Nanobody substitutions against a transcriptional activator

The target is a transcriptional activator from Actinocrispum wychmicini, possibly a single domain of it: MPAEFKVLGTFEVCVDGRLVDLGQVRQRSVLVVLAIDAERVVTVEQLVDRVWGERPPASARSTLYSYLSRLRRVLAGCGHAGIVRRAGGYVLTGDPLAVDLHRYRHLVTQARAAQNDAQALSLYEQARALWRGEAFAGIDTFWINRVRDAPGCSQAGRRTPSH

The starting nanobody, numbered sequentially along its chain, is: QVQLQESGGGLVQPGGSLRLSCAASGSPISKYIMGWYRQAPGKQRELVAAIYFSGRTEYADSVKGRFTISRDNAKNTVYLQMNSLKPEDTAVYYCTALDVFRVRLYWGQGTQVTVSS

Computed backbone of the complex, before any changes:
Amino acid sequence: MPAEFKVLGTFEVCVDGRLVDLGQVRQRSVLVVLAIDAERVVTVEQLVDRVWGERPPASARSTLYSYLSRLRRVLAGCGHAGIVRRAGGYVLTGDPLAVDLHRYRHLVTQARAAQNDAQALSLYEQARALWRGEAFAGIDTFWINRVRDAPGCSQAGRRTPSH
Amino acid sequence: QVQLQESGGGLVQPGGSLRLSCAASGSPISKYIMGWYRQAPGKQRELVAAIYFSGRTEYADSVKGRFTISRDNAKNTVYLQMNSLKPEDTAVYYCTALDVFRVRLYWGQGTQVTVSS
């Protein structure tokens, strides 16, 4: 059964409508970082930086490997999602649109390109409906804050009445 | 970044009305999908109303026909007119601004609405 990864609020993973126990907050943060870059390799160095920030403890790498091992077991049986080791790092495999962030970005891009107001409205309603609270709640690294601030799409030209 | 400050909450009897205001500063409200969420004790936050770029509105089924969201871009303020209030509407009400160009949903501090005899 496909998993849903919900990062637009308190982090949750749902399989068949059930919340999966993801462990401690730092372990959950590893999966959030992988989900942000779903289908792209995140190196061990990047994972340490993104999860711990500028001053990781000396044990950060060994702790990270323990978290990845546990998360792989937790995701076993989640159908089309998994954590796979690739050259120098790890990747969350599966459909990127199973991650609500990527579905949100996709919907906003579609809404900005929509041919009429009714279509745009429906797409914006779907995008808004994904939000349950502050994105990546409980994660406070420099990198995560930059993700929150990054443009999701071009600021060019839809009927935003800001002028 | 936008800052949001709610006002207009208070104690009201069933059947009564309140008007909530959300004054925005630091950014024009026209940049955002503006909305109201509420959170009752022991429950999750839920959408109450949203107003989209076109001016179209969305409401939770539980408040449809009783609540009206509106905005005044010149005053940089969003309103929630709440009529026919019920005890079930008792909650902290939060103004929100969704920045569709970023992964940001901004929240105000909340204002308490209590509906009781």

All structures and binding outcomes here come from computer prediction, and none is measured experimentally.

1. Problem: Binder R104, in CDR3, forms a salt bridge with target D149 and lies against target R148 despite their like charges. What does R to T at position 104 do? Solution: The variant is predicted to bind far more weakly, so the starting design remains the incumbent. The nanobody adopts a different pose, with no lasting target contact at T104. Threonine is short and uncharged, and losing the salt bridge and packing probably removes an anchor.

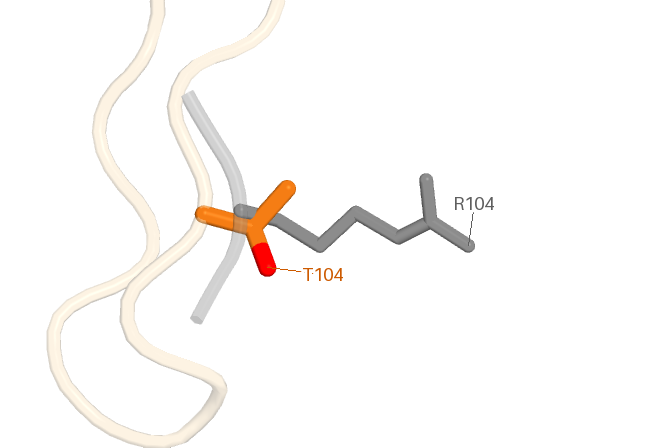
R to T at position 104, with the old binder overlaid on the new pose; close-ups show old side chains in gray, new ones in orange and target residues in blue, though none is near enough to draw here. These views use one predicted model apiece and draw its polar contacts as dashes; some don't hold up in repeat predictions, and the text doesn't count them.

2. Problem: Binder S30, in CDR1, has no steady target contact, while F101, in CDR3, rests against target R112 and shares a backbone hydrogen bond with target G152. How does S to T at position 30 with F to R at position 101 fare? Solution: The modelled interaction gets stronger, and this variant becomes the incumbent. T30 is likewise free of steady contacts. R101 keeps the backbone bond but places its positive charge near target R112. These contacts do not explain the gain, and neither substitution can be credited alone.

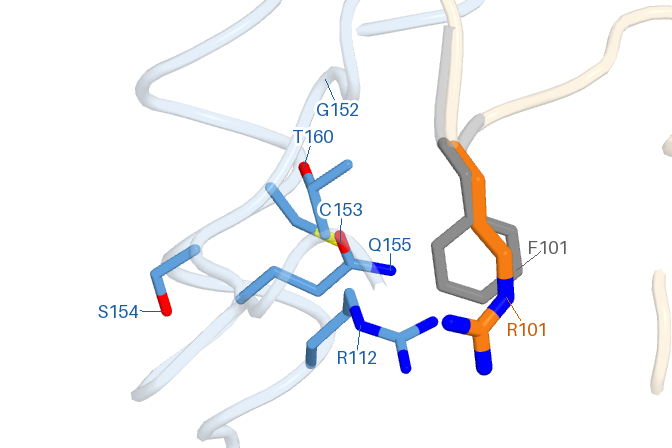
F to R at position 101, with target R112, G152 and their neighbors.

3. Problem: Binder L105, in CDR3, packs against target W131. What follows from L to F at position 105? Solution: Predicted binding is much worse, and the incumbent stays. The model cannot place the variant with confidence. Although phenylalanine is also hydrophobic, its rigid ring may not fit where leucine does.

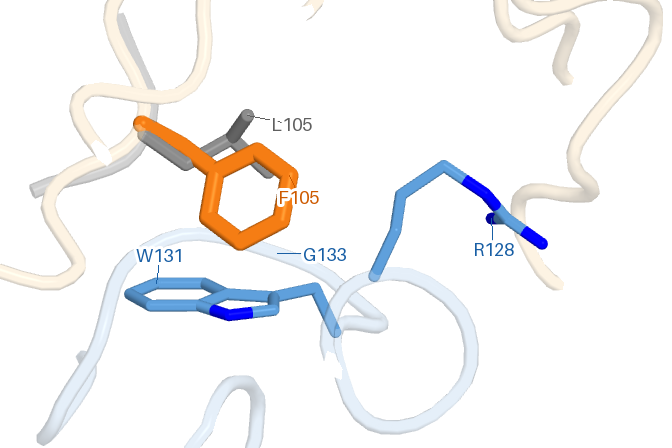
L to F at position 105, overlaid on the incumbent's pose, with target R128, W131 and G133.

4. Problem: Binder F53, in CDR2, lies against target Y124. Binder R102, in CDR3, touches target D149 and hydrogen-bonds to its backbone, while its own backbone bonds to target Y104. What happens with F to T at position 53 and R to F at position 102? Solution: This is a far poorer predicted binder and is dropped. No reliable pose emerges. Lost aromatic packing at 53 or an awkward ring at 102 could be responsible, but the pair cannot be separated.

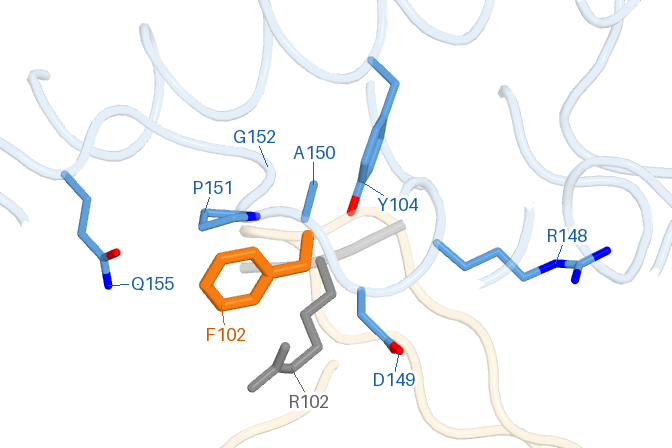
R to F at position 102, overlaid on the incumbent's pose, with target Y104 and R148 through G152.

5. Problem: Binder R104 pairs with target D149 and sits beside target R148. What is the effect of R to D at position 104? Solution: The modelled interaction gets much weaker, leaving the incumbent in place. The pose is uncertain. Aspartate could in principle attract target R148, but it is short and would repel target D149, which suggests that arginine's reach and salt bridge outweigh its like-charged neighbor.

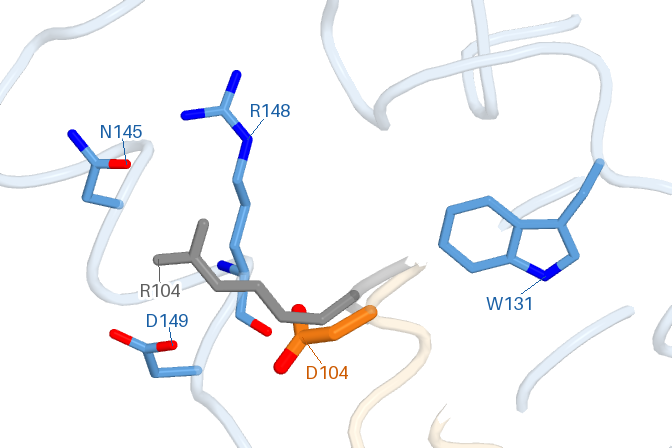
R to D at position 104, overlaid on the incumbent's pose, with target W131, N145, R148 and D149.

6. Problem: Binder V103, in CDR3, nestles among target L101, W131, F136 and R148, and its backbone hydrogen-bonds to that of R148. How does V to T at position 103 turn out? Solution: The variant is predicted to bind far worse and is set aside. It has no dependable pose. Threonine nearly matches valine in shape, so the likely cost is burying a hydroxyl in a largely hydrophobic pocket.

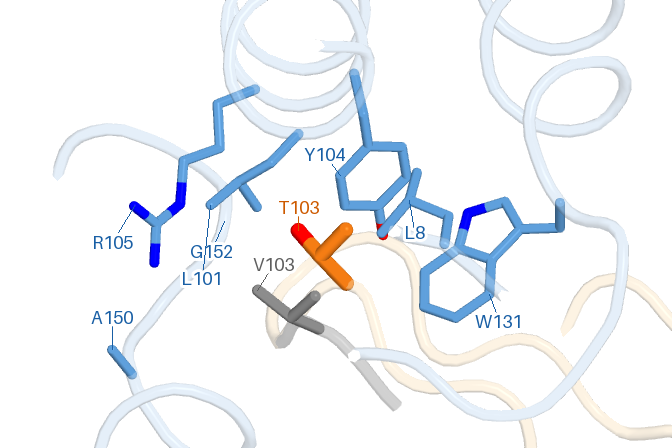
V to T at position 103, overlaid on the incumbent's pose, with target residues including L101, Y104 and W131.

7. Problem: Binder R102 contacts target Y104 and D149, and binder L105 contacts target W131. What comes of R to T at position 102 with L to F at position 105? Solution: Predicted binding is far weaker, and neither substitution is kept. The model settles on no trustworthy arrangement. F105 alone is similarly costly in variant 3, so this says little about threonine at 102.

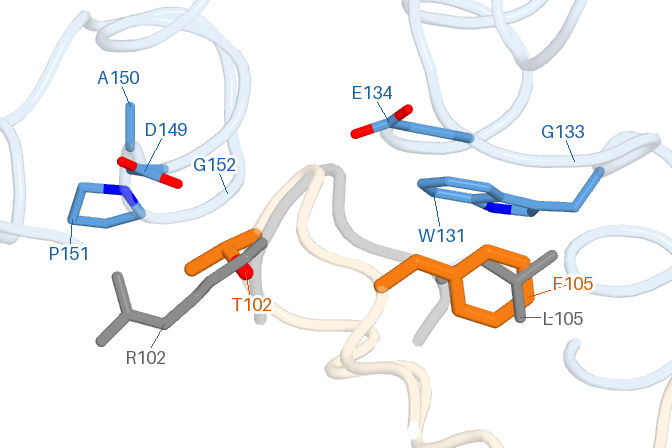
R to T at position 102 and L to F at position 105, with target W131, G133, D149 and their neighbors.

8. Problem: Binder Y52, in CDR2, packs against target L121, Y124, E125 and R128 and hydrogen-bonds to R128. Binder R104 holds the salt bridge to target D149. What do Y to F at position 52 and R to G at position 104 do? Solution: The incumbent stays, as the variant is a much poorer predicted binder. Its placement is unreliable. Phenylalanine lacks tyrosine's hydroxyl, and glycine has no side chain for a salt bridge. The earlier results at 104 suggest that glycine could account for the loss, but neither substitution is isolated.

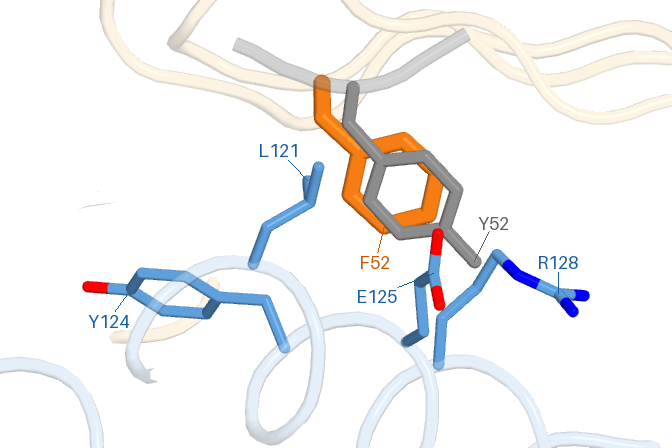
Y to F at position 52, with target L121, Y124, E125 and R128.

9. Problem: Binder S54, in CDR2, only grazes target L121. What does S to A at position 54 bring? Solution: Predicted binding is about the same, and the incumbent is retained. A54 makes no persistent contact, so the serine hydroxyl probably contributes little at this edge of the interface.

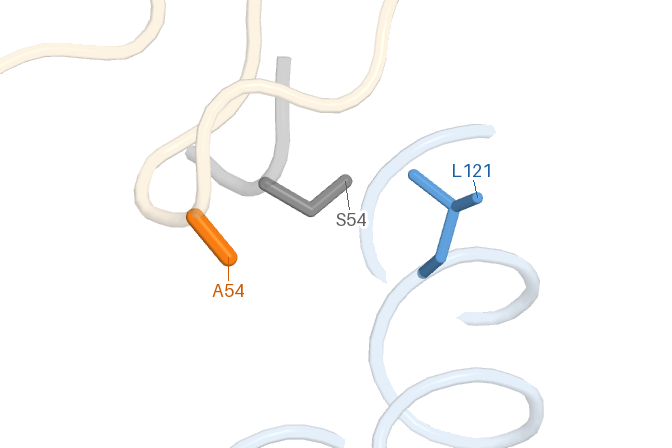
S to A at position 54, with target L121.

10. Problem: Binder I33, in CDR1, sits against target Y124 and R128. How does I to M at position 33 fare? Solution: The variant is predicted to bind much more weakly and is discarded. M33 touches the same two residues, but target R128 loses its hydrogen bond with binder Y52 and its salt bridge with binder E58. The bond from binder D99's backbone to target Y104 also disappears. The longer methionine may disturb the arrangement around R128.

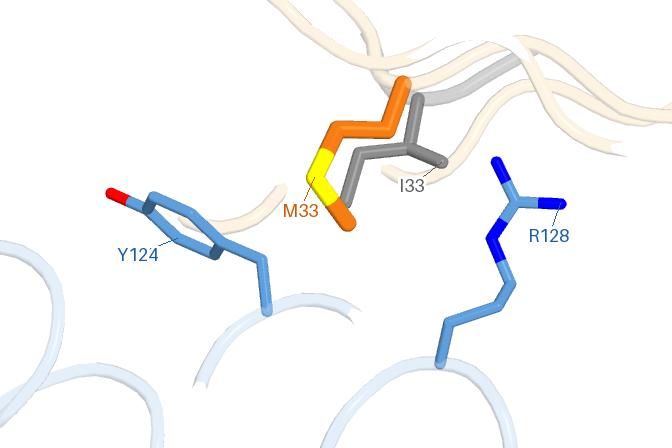
I to M at position 33, with target Y124 and R128.

11. Problem: Binder R102 contacts target Y104 and D149, while binder V103 fills the pocket of target L101, W131, F136 and R148. What follows from R to E at position 102 with V to I at position 103? Solution: The modelled interaction gets far weaker, so the incumbent holds. E102 keeps the backbone bond to target Y104 but leaves D149. I103 touches target L101, Y104 and R105, giving up W131, F136 and R148, and binder L98 now meets target Y104. Charge repulsion from D149, an overfilled pocket or both may shift the loop.

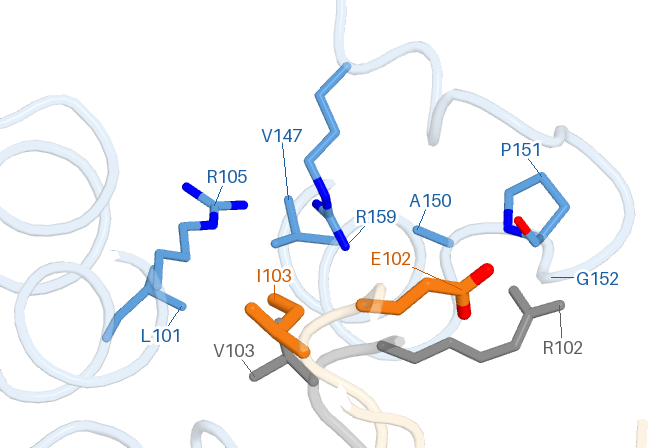
R to E at position 102 and V to I at position 103, with target residues including L101, R105 and A150.

12. Problem: Binder L105 rests on the ring of target W131. What happens with L to R at position 105? Solution: The variant is predicted to bind far worse and is not adopted. No pose is modelled with confidence. Arginine can stack on tryptophan, but together with variant 3 this suggests that the spot suits a compact aliphatic side chain.

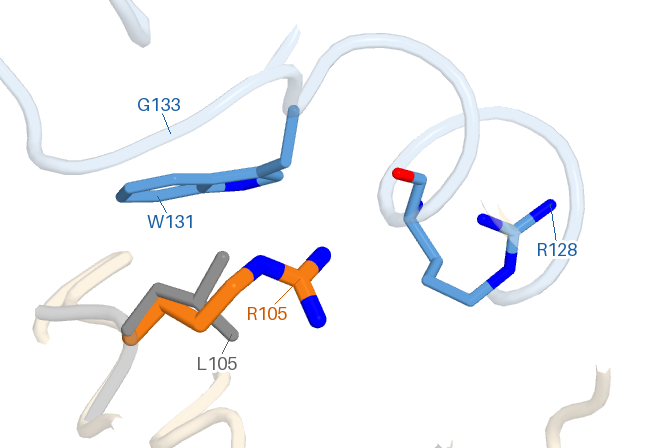
L to R at position 105, overlaid on the incumbent's pose, with target R128, W131 and G133.

13. Problem: Binder V103 and L105 both touch target W131, with V103 also reaching target L101, F136 and R148. What is the effect of V to S at position 103 with L to P at position 105? Solution: A much poorer predicted binder results, and the incumbent is unchanged. Its position on the target is unresolved. Serine is small and polar, and proline constrains the backbone, so either could undo the packing around W131.

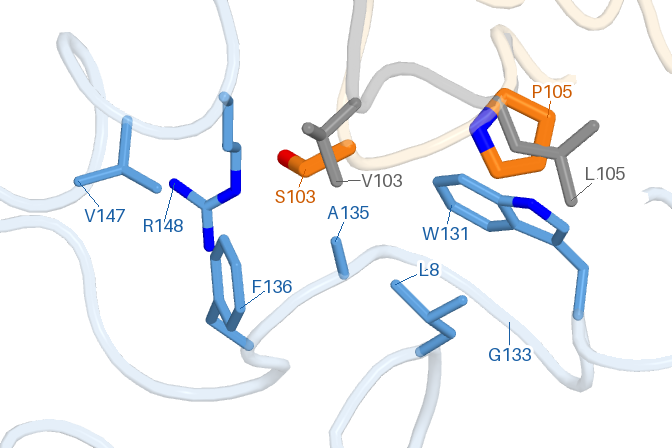
V to S at position 103 and L to P at position 105, overlaid on the incumbent's pose, with target W131, F136, R148 and their neighbors.

14. Problem: Binder Y52 spans target L121, Y124, E125 and R128, with a hydrogen bond to R128. How does Y to T at position 52 turn out? Solution: Predicted binding is worse, so tyrosine stays. T52 merely brushes target E125. Threonine has a hydroxyl too, but seems too short to cover this helix face or bond to R128.

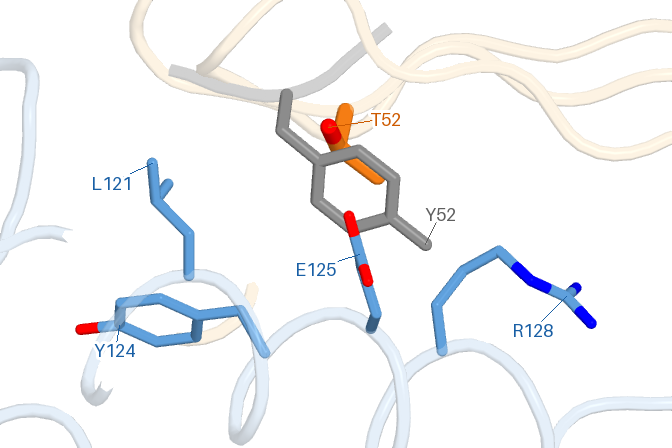
Y to T at position 52, with target L121, Y124, E125 and R128.

15. Problem: Binder V100, in CDR3, packs against target V108 and Y124. What does V to F at position 100 do? Solution: The variant is predicted to bind more weakly and is left behind. F100 keeps both partners, but binder I33 loses target Y124, while binder L105 gains target G133. The larger ring probably crowds the site and nudges the nanobody aside.

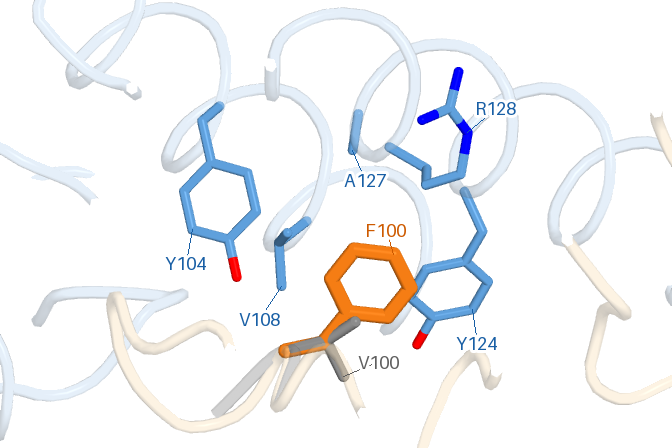
V to F at position 100, with target Y104, V108, Y124, A127 and R128.

16. Problem: Binder R102 lies along target D149, bonds to that residue's backbone and uses its own backbone to bond to target Y104. What comes of R to V at position 102? Solution: The variant is predicted to bind more tightly and becomes the incumbent. V102 keeps the bond to Y104 and packs against target D149 and A150. Binder V100 gains a backbone hydrogen bond to target R112, binder R101 no longer sits close to that like charge, and binder D99 loses its bond to target Y104. Compact valine may let the loop settle more comfortably.

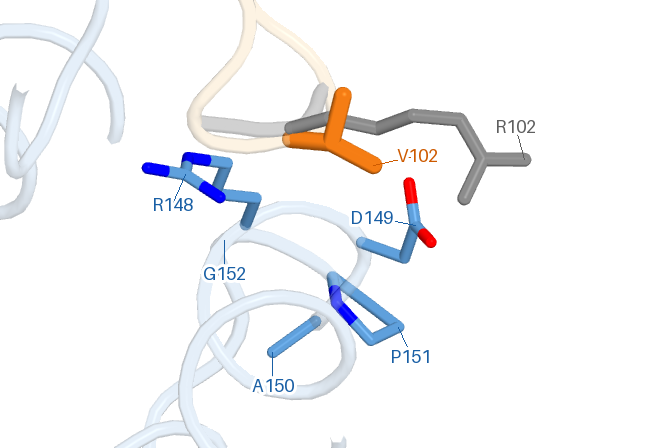
R to V at position 102, with target R148 through G152.

17. Problem: Binder V103 occupies the pocket beside target W131, and binder R104 pairs with target D149. How does V to G at position 103 with R to K at position 104 fare? Solution: The modelled interaction gets much weaker, and the incumbent stands. The model finds no convincing pose. Glycine would empty the pocket, which could be enough, so whether lysine can replace arginine remains open.

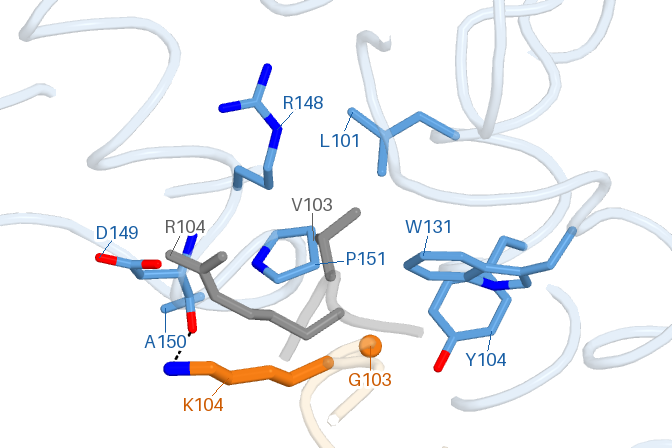
V to G at position 103 and R to K at position 104, with target residues including L101, W131, R148 and D149.

The best design comes from variant 16 and carries S to T at position 30, F to R at position 101 and R to V at position 102. It is predicted to bind better than the starting nanobody, with a confidently modelled interface: QVQLQESGGGLVQPGGSLRLSCAASGSPITKYIMGWYRQAPGKQRELVAAIYFSGRTEYADSVKGRFTISRDNAKNTVYLQMNSLKPEDTAVYYCTALDVRVVRLYWGQGTQVTVSS

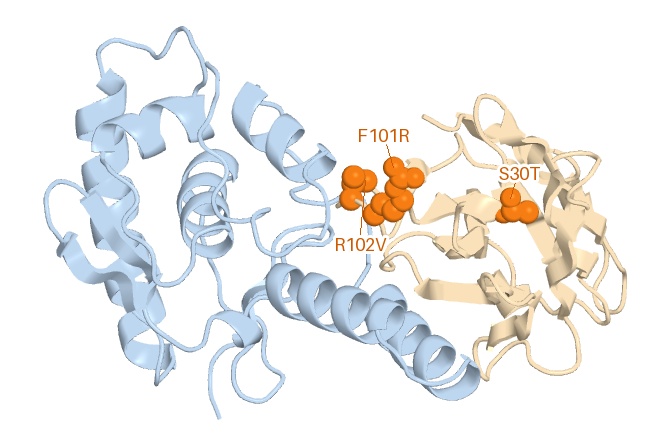
The final complex, with the target in pale blue, the binder in pale orange and the side chains that differ from the start as orange spheres.

The predictions favor a CDR3 anchored by binder V103 in the hydrophobic pocket of target L101, W131 and F136, R104 paired with target D149, and L105 against target W131. Every variant altering these positions is a far poorer predicted binder, including the single substitutions to threonine at 103, threonine or aspartate at 104, and phenylalanine or arginine at 105. Compact valines are preferred at binder 100, against target V108 and Y124, and at 102, against target D149 and A150. Binder R101 is carried forward, though its contribution is never separated from that of T30.

The other main contact area surrounds target Y124 and R128. Here the predictions favor branched I33 and aromatic Y52 on the binder, with Y52, E58 and framework Y37 supplying polar partners for R128. Binder position 54 accepts serine or alanine. Overall, they argue against polar groups in the hydrophobic pocket, shortening binder residues 52 or 104, and longer or bulkier side chains at 33, 100 and 105.